Researcher: The target is the putative Se/S carrier protein-like domain-containing protein from Peptoniphilus.

Target sequence: MKRFVIAFDNQDQVYDALDATEDLGTRVIPLLPEIRESCGLALMGNIDDVDEAVKRLDEGRHPYNGVYLYEREGGKRKVEAL

Starting minibinder: SPEWRSPNAVLVEAEERDIDGLMELFRRTKVRFRRVGPRSLAVRVPDPEYRDLLEQLVAPYIAEVREARQ

Predicted starting complex, target first:
């Protein structure tokens, strides 16, 4: 299954984005080292919902810092900026 | 209840002093969980990929992820 990951600059941004997208089945994950080598949180959801999720964040003026395609290939994580 | 057994859930174990912090983390991040002992939480896992991510998510609490009872 292909997924999206949205990165943020702080935890409060993540919590706000989760609240705005919860009915799309989004969930909090650790920020992936493939995206940024720092501690933090990120938001993951089904790739089919990425456009709606981003639309909600933009319209609600919820800041974010990157949108990525996430998938596993042969047990390995593959992450690509969208 | 099967929803709280392997493979639908895992155990997250930590020192008792860290359990309150883990519960707050799970409430804030809307992870479904229940306390099953003084140092143990049962945590819902929506799919196998989430288990690996969960291990990283709870690491700041010196927590271990273990198999739930089948």

Modeller: Every structure and binding outcome here is a computed prediction, not a measurement.

Researcher: The first round makes R28->F/K30->Q/E49->Y in the binder. R28 lies against target Y15, K30 forms salt bridges with target D19 and E22, and E49 forms one with target R3. What happens?

Modeller: It scores below the starting design, which remains our reference, and has no reliable placement on the target. Losing charge pairs at two sites may be responsible, though the substitutions cannot be judged separately.

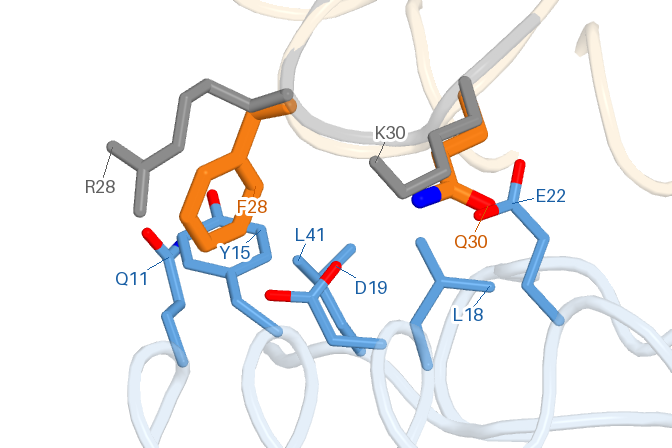
R28->F/K30->Q overlaid on the earlier pose near target Y15, D19 and E22, with old side chains gray, new ones orange and target residues blue. Here and below, any dashes link polar atoms that lie close in one sampled model; the text goes by what most predictions agree on, which may be fewer bonds.

Researcher: What about Q56->E, in the binder's second helix? The glutamine touches target P30.

Modeller: That scores below the reference, and its docking is uncertain. Glutamate adds a charge at nearly the same size, but the contacts don't explain the drop.

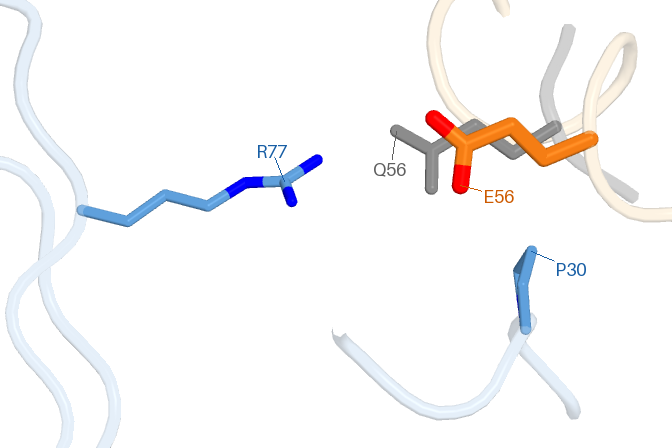
Q56->E with target P30 and R77.

Researcher: Binder Y50 rests against target R27. How does Y50->R fare?

Modeller: Far below the reference, with no dependable binding position. An aromatic ring can lie along an arginine, whereas a second positive charge there probably repels it.

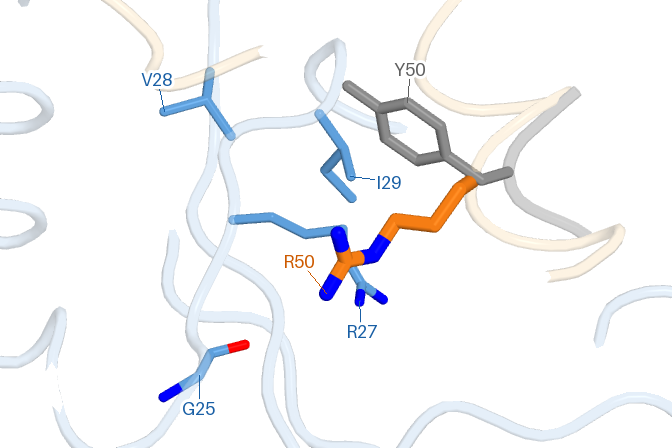
Y50->R overlaid on the earlier pose, beside target R27, V28 and I29.

Researcher: Next is T29->V/D47->E. Binder T29 touches target V28, and binder D47, in a loop, pairs with target R3 and R27.

Modeller: It scores about level with the reference, so neither is kept. Valine still meets target V28, while glutamate pairs only with R3. Both could be neutral, or their effects could cancel.

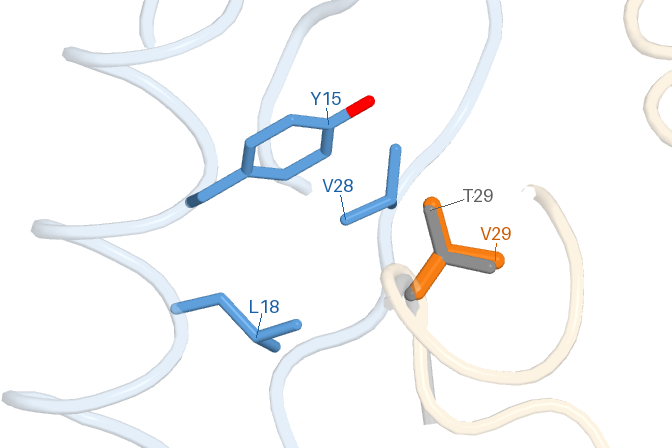
T29->V among target Y15, L18 and V28.

Researcher: And T29->I alone, at that same first-helix contact with target V28?

Modeller: This scores above the reference and replaces it. Isoleucine reaches target Y15 as well as V28, so its larger nonpolar side chain probably fills the space better. Elsewhere, binder Y50 gains contact with the target's I29, and binder P46 loses target R27.

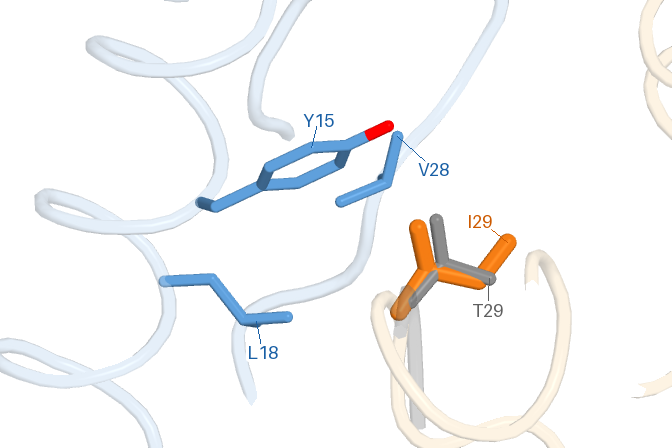
T29->I among target Y15, L18 and V28.

Researcher: Binder F26, also in the first helix, has no consistent contact with the target. What does F26->L do?

Modeller: It scores above the reference and is carried forward. Leucine makes no lasting contact either, but binder L57 now reaches target V28 and I29, while binder D52 loses its salt bridge to target R72. The effect may be indirect, through how the binder's helices settle together.

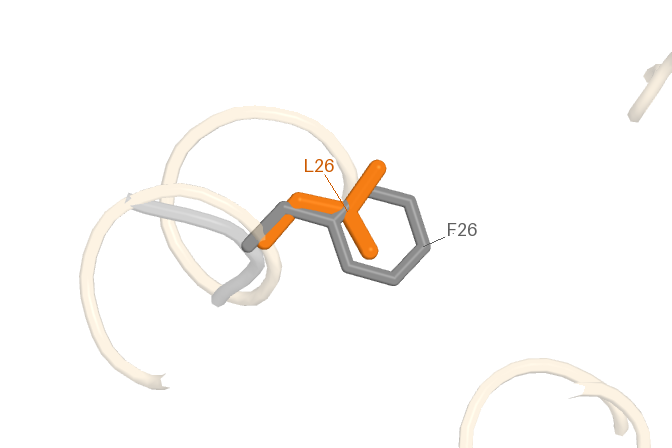
F26->L, with no target residue near enough to draw.

Researcher: Then comes L25->Y/D47->L. Binder L25 grazes target Y15, and D47 has its salt bridges to target R3 and R27.

Modeller: The pair scores far below the reference and cannot be placed with confidence. Leucine cannot balance those arginines, a plausible cost, although the tyrosine may contribute too.

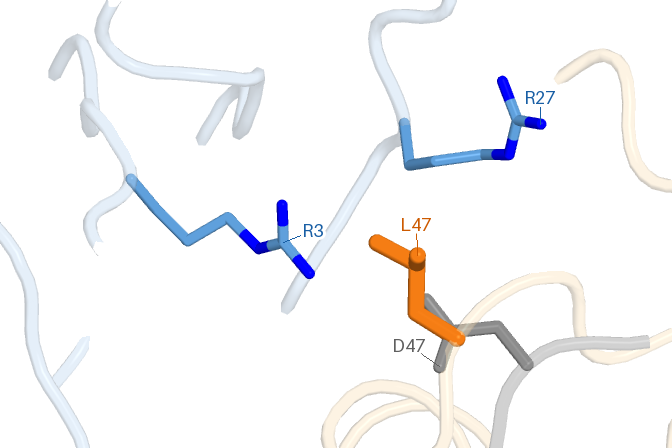
D47->L with target R3 and R27.

Researcher: The binder's I29 sits against target V28. What comes of I29->F?

Modeller: A score far below the reference, and no clear docking. Since valine seems tolerated and isoleucine helps, I infer that this spot suits a branched aliphatic side chain and lacks room for a rigid ring.

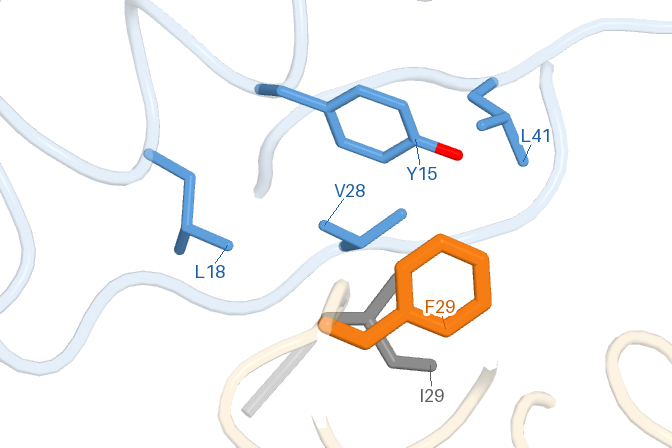
I29->F among target Y15, L18, V28 and L41.

Researcher: This round combines S1->N/L25->F/Q56->E. Binder S1 has no regular target partner, L25 brushes target Y15, and Q56 touches target P30.

Modeller: Together they score above the reference, and all three are kept. N1 stays uninvolved, F25 lightly touches target Y15 and L41, and E56 remains against target P30. Binder I29 picks up target Y15 again, and binder P46 regains target R27. Q56->E alone scores lower in the starting design, so either its effect depends on context or its companions outweigh it.

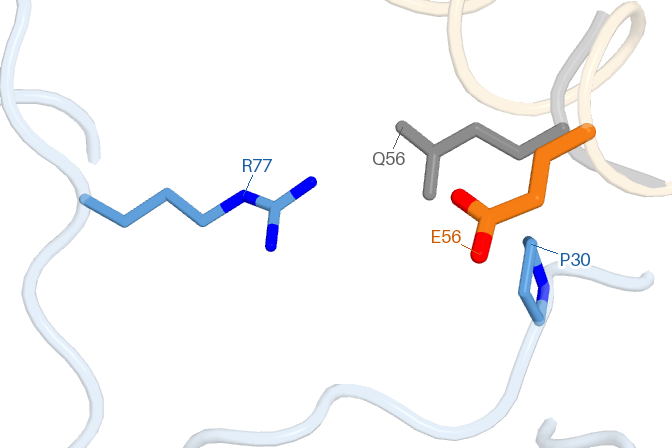
Q56->E beside target P30 and R77.

Researcher: What about K30->F? This binder loop lysine lies against target L18 and pairs with D19 and E22.

Modeller: It scores far below the reference, with its position on the target unresolved. Phenylalanine might mimic the lysine's nonpolar stem, but it offers the two acids no positive charge, which is probably the main loss.

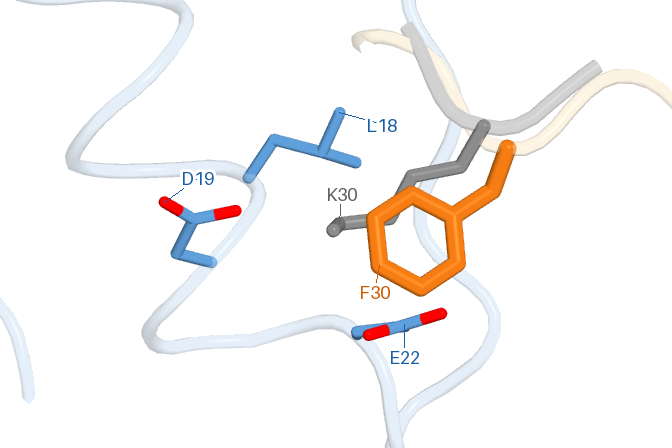
K30->F overlaid on the earlier pose, near target L18, D19 and E22.

Researcher: Now E49->W/L57->V. Binder E49 pairs with target R3, and L57 covers target V28, I29 and P30.

Modeller: The variant lands far below the reference. W49 lies against target R3, R27 and M44, and V57 trades target V28 for L41. Binder Y50 gains target V28, but binder P46 loses target R27, and the salt bridges from both E49 and D47 disappear. Tryptophan may be displacing the loop from the arginines, though the smaller valine could also hurt.

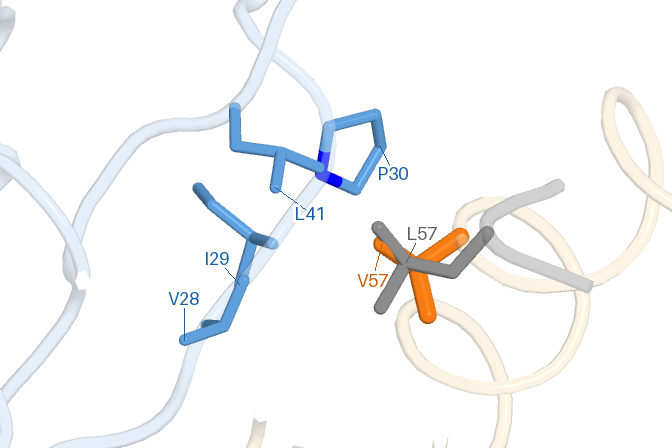
L57->V with target V28, I29, P30 and L41.

Researcher: And E49->P by itself, replacing that same partner of target R3?

Modeller: Also far below the reference, with no trustworthy placement. Proline removes the acid and restricts the backbone in the second helix, and either could matter. Every variant lacking this glutamate scores lower, consistent with a role for its charge.

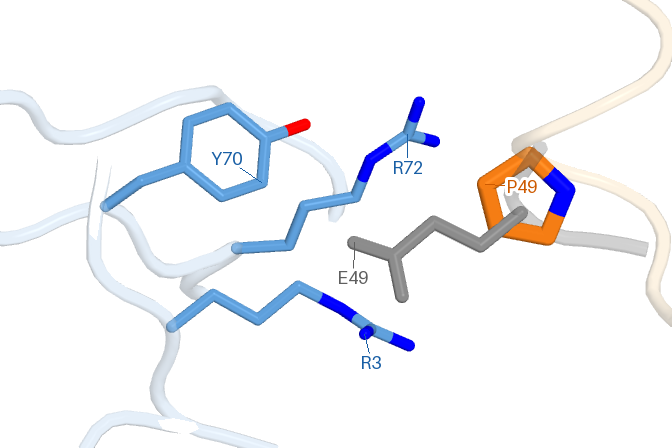
E49->P overlaid on the earlier pose, near target R3, Y70 and R72.

Researcher: P60->Y/V65->A changes two residues further along the binder's second helix, neither in steady contact with the target. How does it score?

Modeller: Above the reference, so it becomes the new one. Y60 hydrogen-bonds to target Q11 and rests against C39, G40 and L41. Binder R28 gains a salt bridge to target D19, while binder K30 loses its packing against D19 but keeps the charge pair. The tyrosine's new patch is a plausible explanation, though its effect isn't separated from the alanine's.

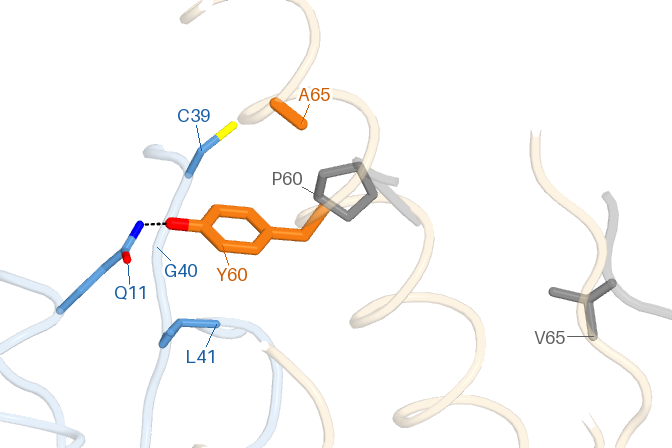
P60->Y/V65->A, with the old binder overlaid on the new pose and target Q11, C39, G40 and L41 drawn.

Researcher: Next, F25->V/I29->K/L57->M. Binder F25 touches target L41, binder I29 meets target Y15 and V28, and L57 spans target V28 to P30.

Modeller: This scores far below the reference, and no definite arrangement emerges. Three nonpolar contacts change at once. Burying a lysine's charge is a likely penalty, but the other substitutions may share the blame.

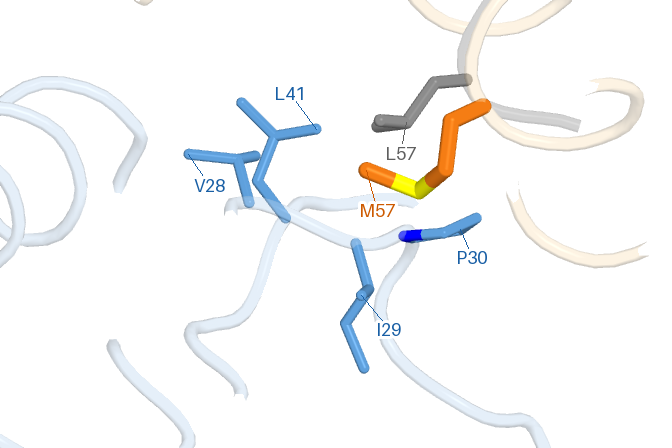
L57->M overlaid on the earlier pose, with target V28, I29, P30 and L41.

Researcher: What does P48->E do? That proline, early in the binder's second helix, has no stable target contact.

Modeller: The score is essentially unchanged, and the reference stays. Glutamate finds no partner either, which may explain the indifference. Binder E49 gains packing against target R3, while binder E56 loses contact with target P30.

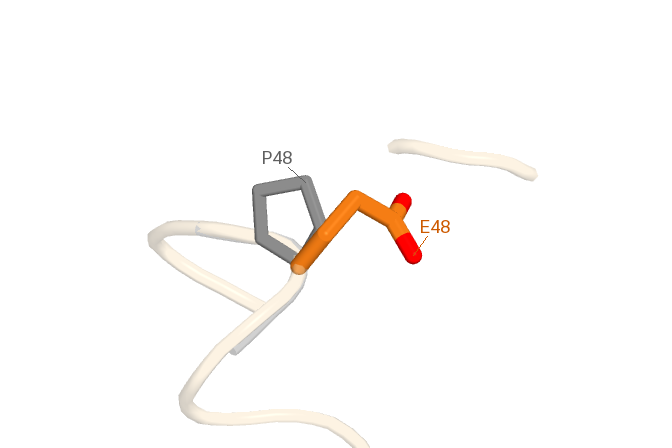
P48->E, with no target residue close enough to show.

Researcher: Then F25->L/E56->K/Y60->P. Binder F25 touches target L41, E56 touches target P30 and pairs with R77, and Y60 meets target Q11 and C39 to L41.

Modeller: It falls far below the reference. Positions 25 and 60, back at their starting residues, lose their contacts, and K56 puts a positive charge near target R77. Binder R28, I29 and P46 lose target D19, Y15 and R27, respectively. Binder K30 and E49 gain some contacts, including a backbone hydrogen bond from K30 to target R27, but lost packing and charge repulsion probably outweigh them.

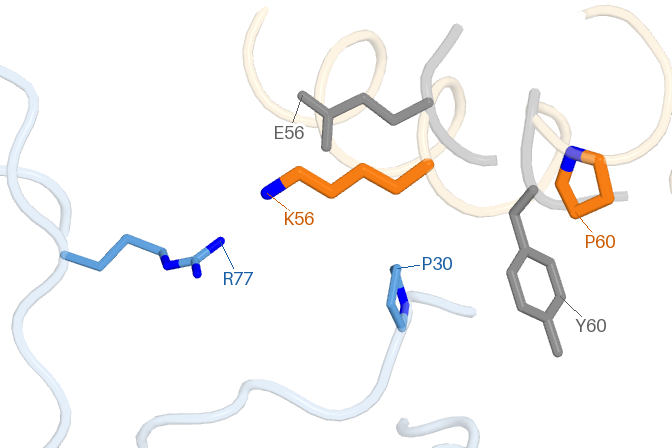
Y60->P/E56->K, with the old binder overlaid on the new pose near target P30 and R77.

Researcher: Binder E64 only skims target Q11. What about E64->R?

Modeller: It scores on a par with the reference and is not kept. Arginine hydrogen-bonds to target Q11, but such a bond at the interface's edge may do little more than replace one to water.

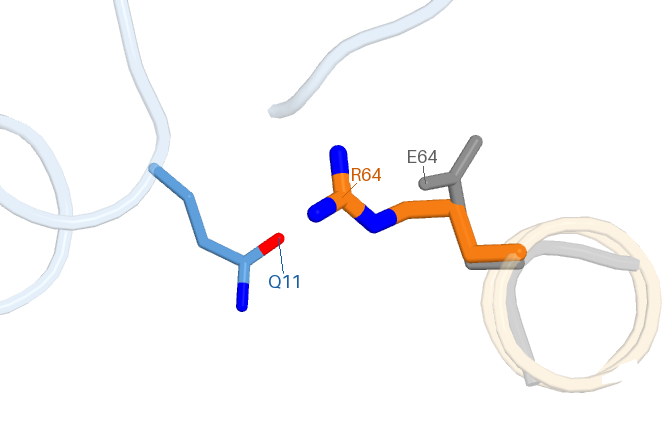
E64->R with target Q11.

Researcher: How about R28->I/K30->W? Binder R28 lies against target Y15 and pairs with D19, while K30 touches target L18 and pairs with D19 and E22.

Modeller: That scores far below the reference, without a convincing docked position. Neither replacement can form a salt bridge, so the target's acids are presumably left without partners.

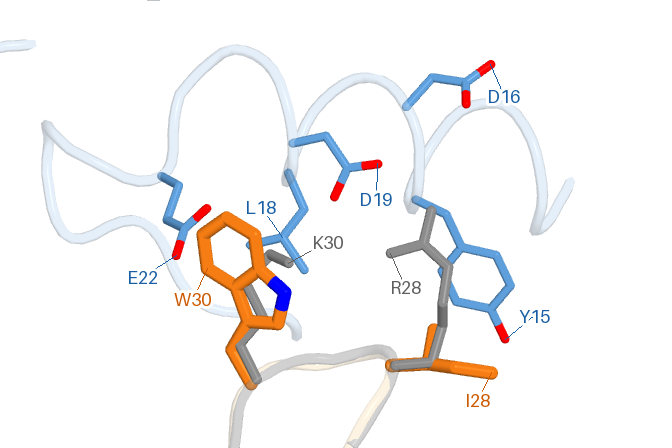
R28->I/K30->W overlaid on the earlier pose, near target Y15, L18, D19 and E22.

Researcher: And R28->L/K30->E, replacing the same two partners of those target acids?

Modeller: Again the score is far below the reference, and the placement is uncertain. Both positive charges go, and the glutamate probably repels target D19 and E22.

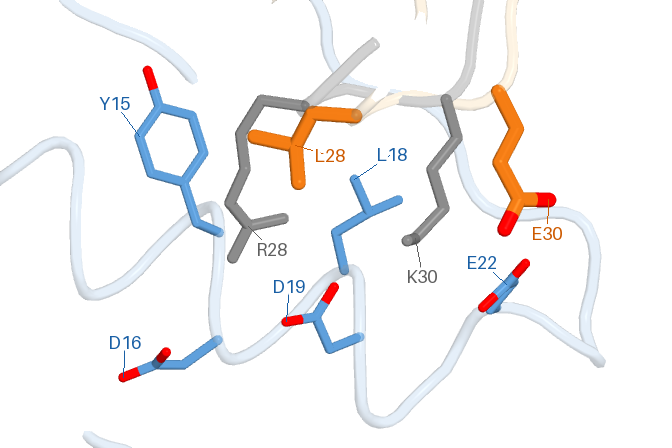
R28->L/K30->E overlaid on the earlier pose, near target Y15, L18, D19 and E22.

Researcher: Which design comes out best overall?

Modeller: The one carrying S1->N/L25->F/F26->L/T29->I/Q56->E/P60->Y/V65->A. It scores far above the start, and its interface is confidently predicted.

Its sequence is: NPEWRSPNAVLVEAEERDIDGLMEFLRRIKVRFRRVGPRSLAVRVPDPEYRDLLEELVAYYIAEAREARQ

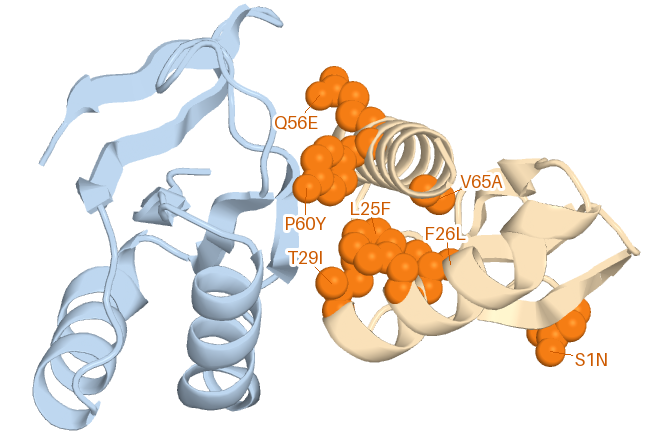
The whole final complex, with the target pale blue, the binder pale orange and side chains that differ from the start as orange spheres.

Researcher: So what does this target want from a binder?

Modeller: The predictions favor a nonpolar center flanked by matching charges. In the center, binder I29, Y50, L53 and L57 cover the target's V28 to P30 stretch and nearby Y15 and M44. Isoleucine does best of the residues tried at position 29, and the tyrosine at 50 also lies along target R27 and hydrogen-bonds to the backbone of V28. Aromatic residues at binder 25 and 60 extend the surface to target L41 and Q11, though both arrive alongside other substitutions. Leucine at 26 seems to help indirectly.

Around that center, the predictions favor positive side chains at binder 28 and 30, facing target D19 and E22, and acids at 47 and 49, facing the target's R3 and R27 patch. Binder D52 and E56 pair with target R72 and R77, with weaker evidence of benefit.

They argue against trading the charges at binder 28, 30, 47 or 49 for uncharged side chains, putting positive residues beside the target's arginines, and placing a ring, or probably a charge, at binder position 29.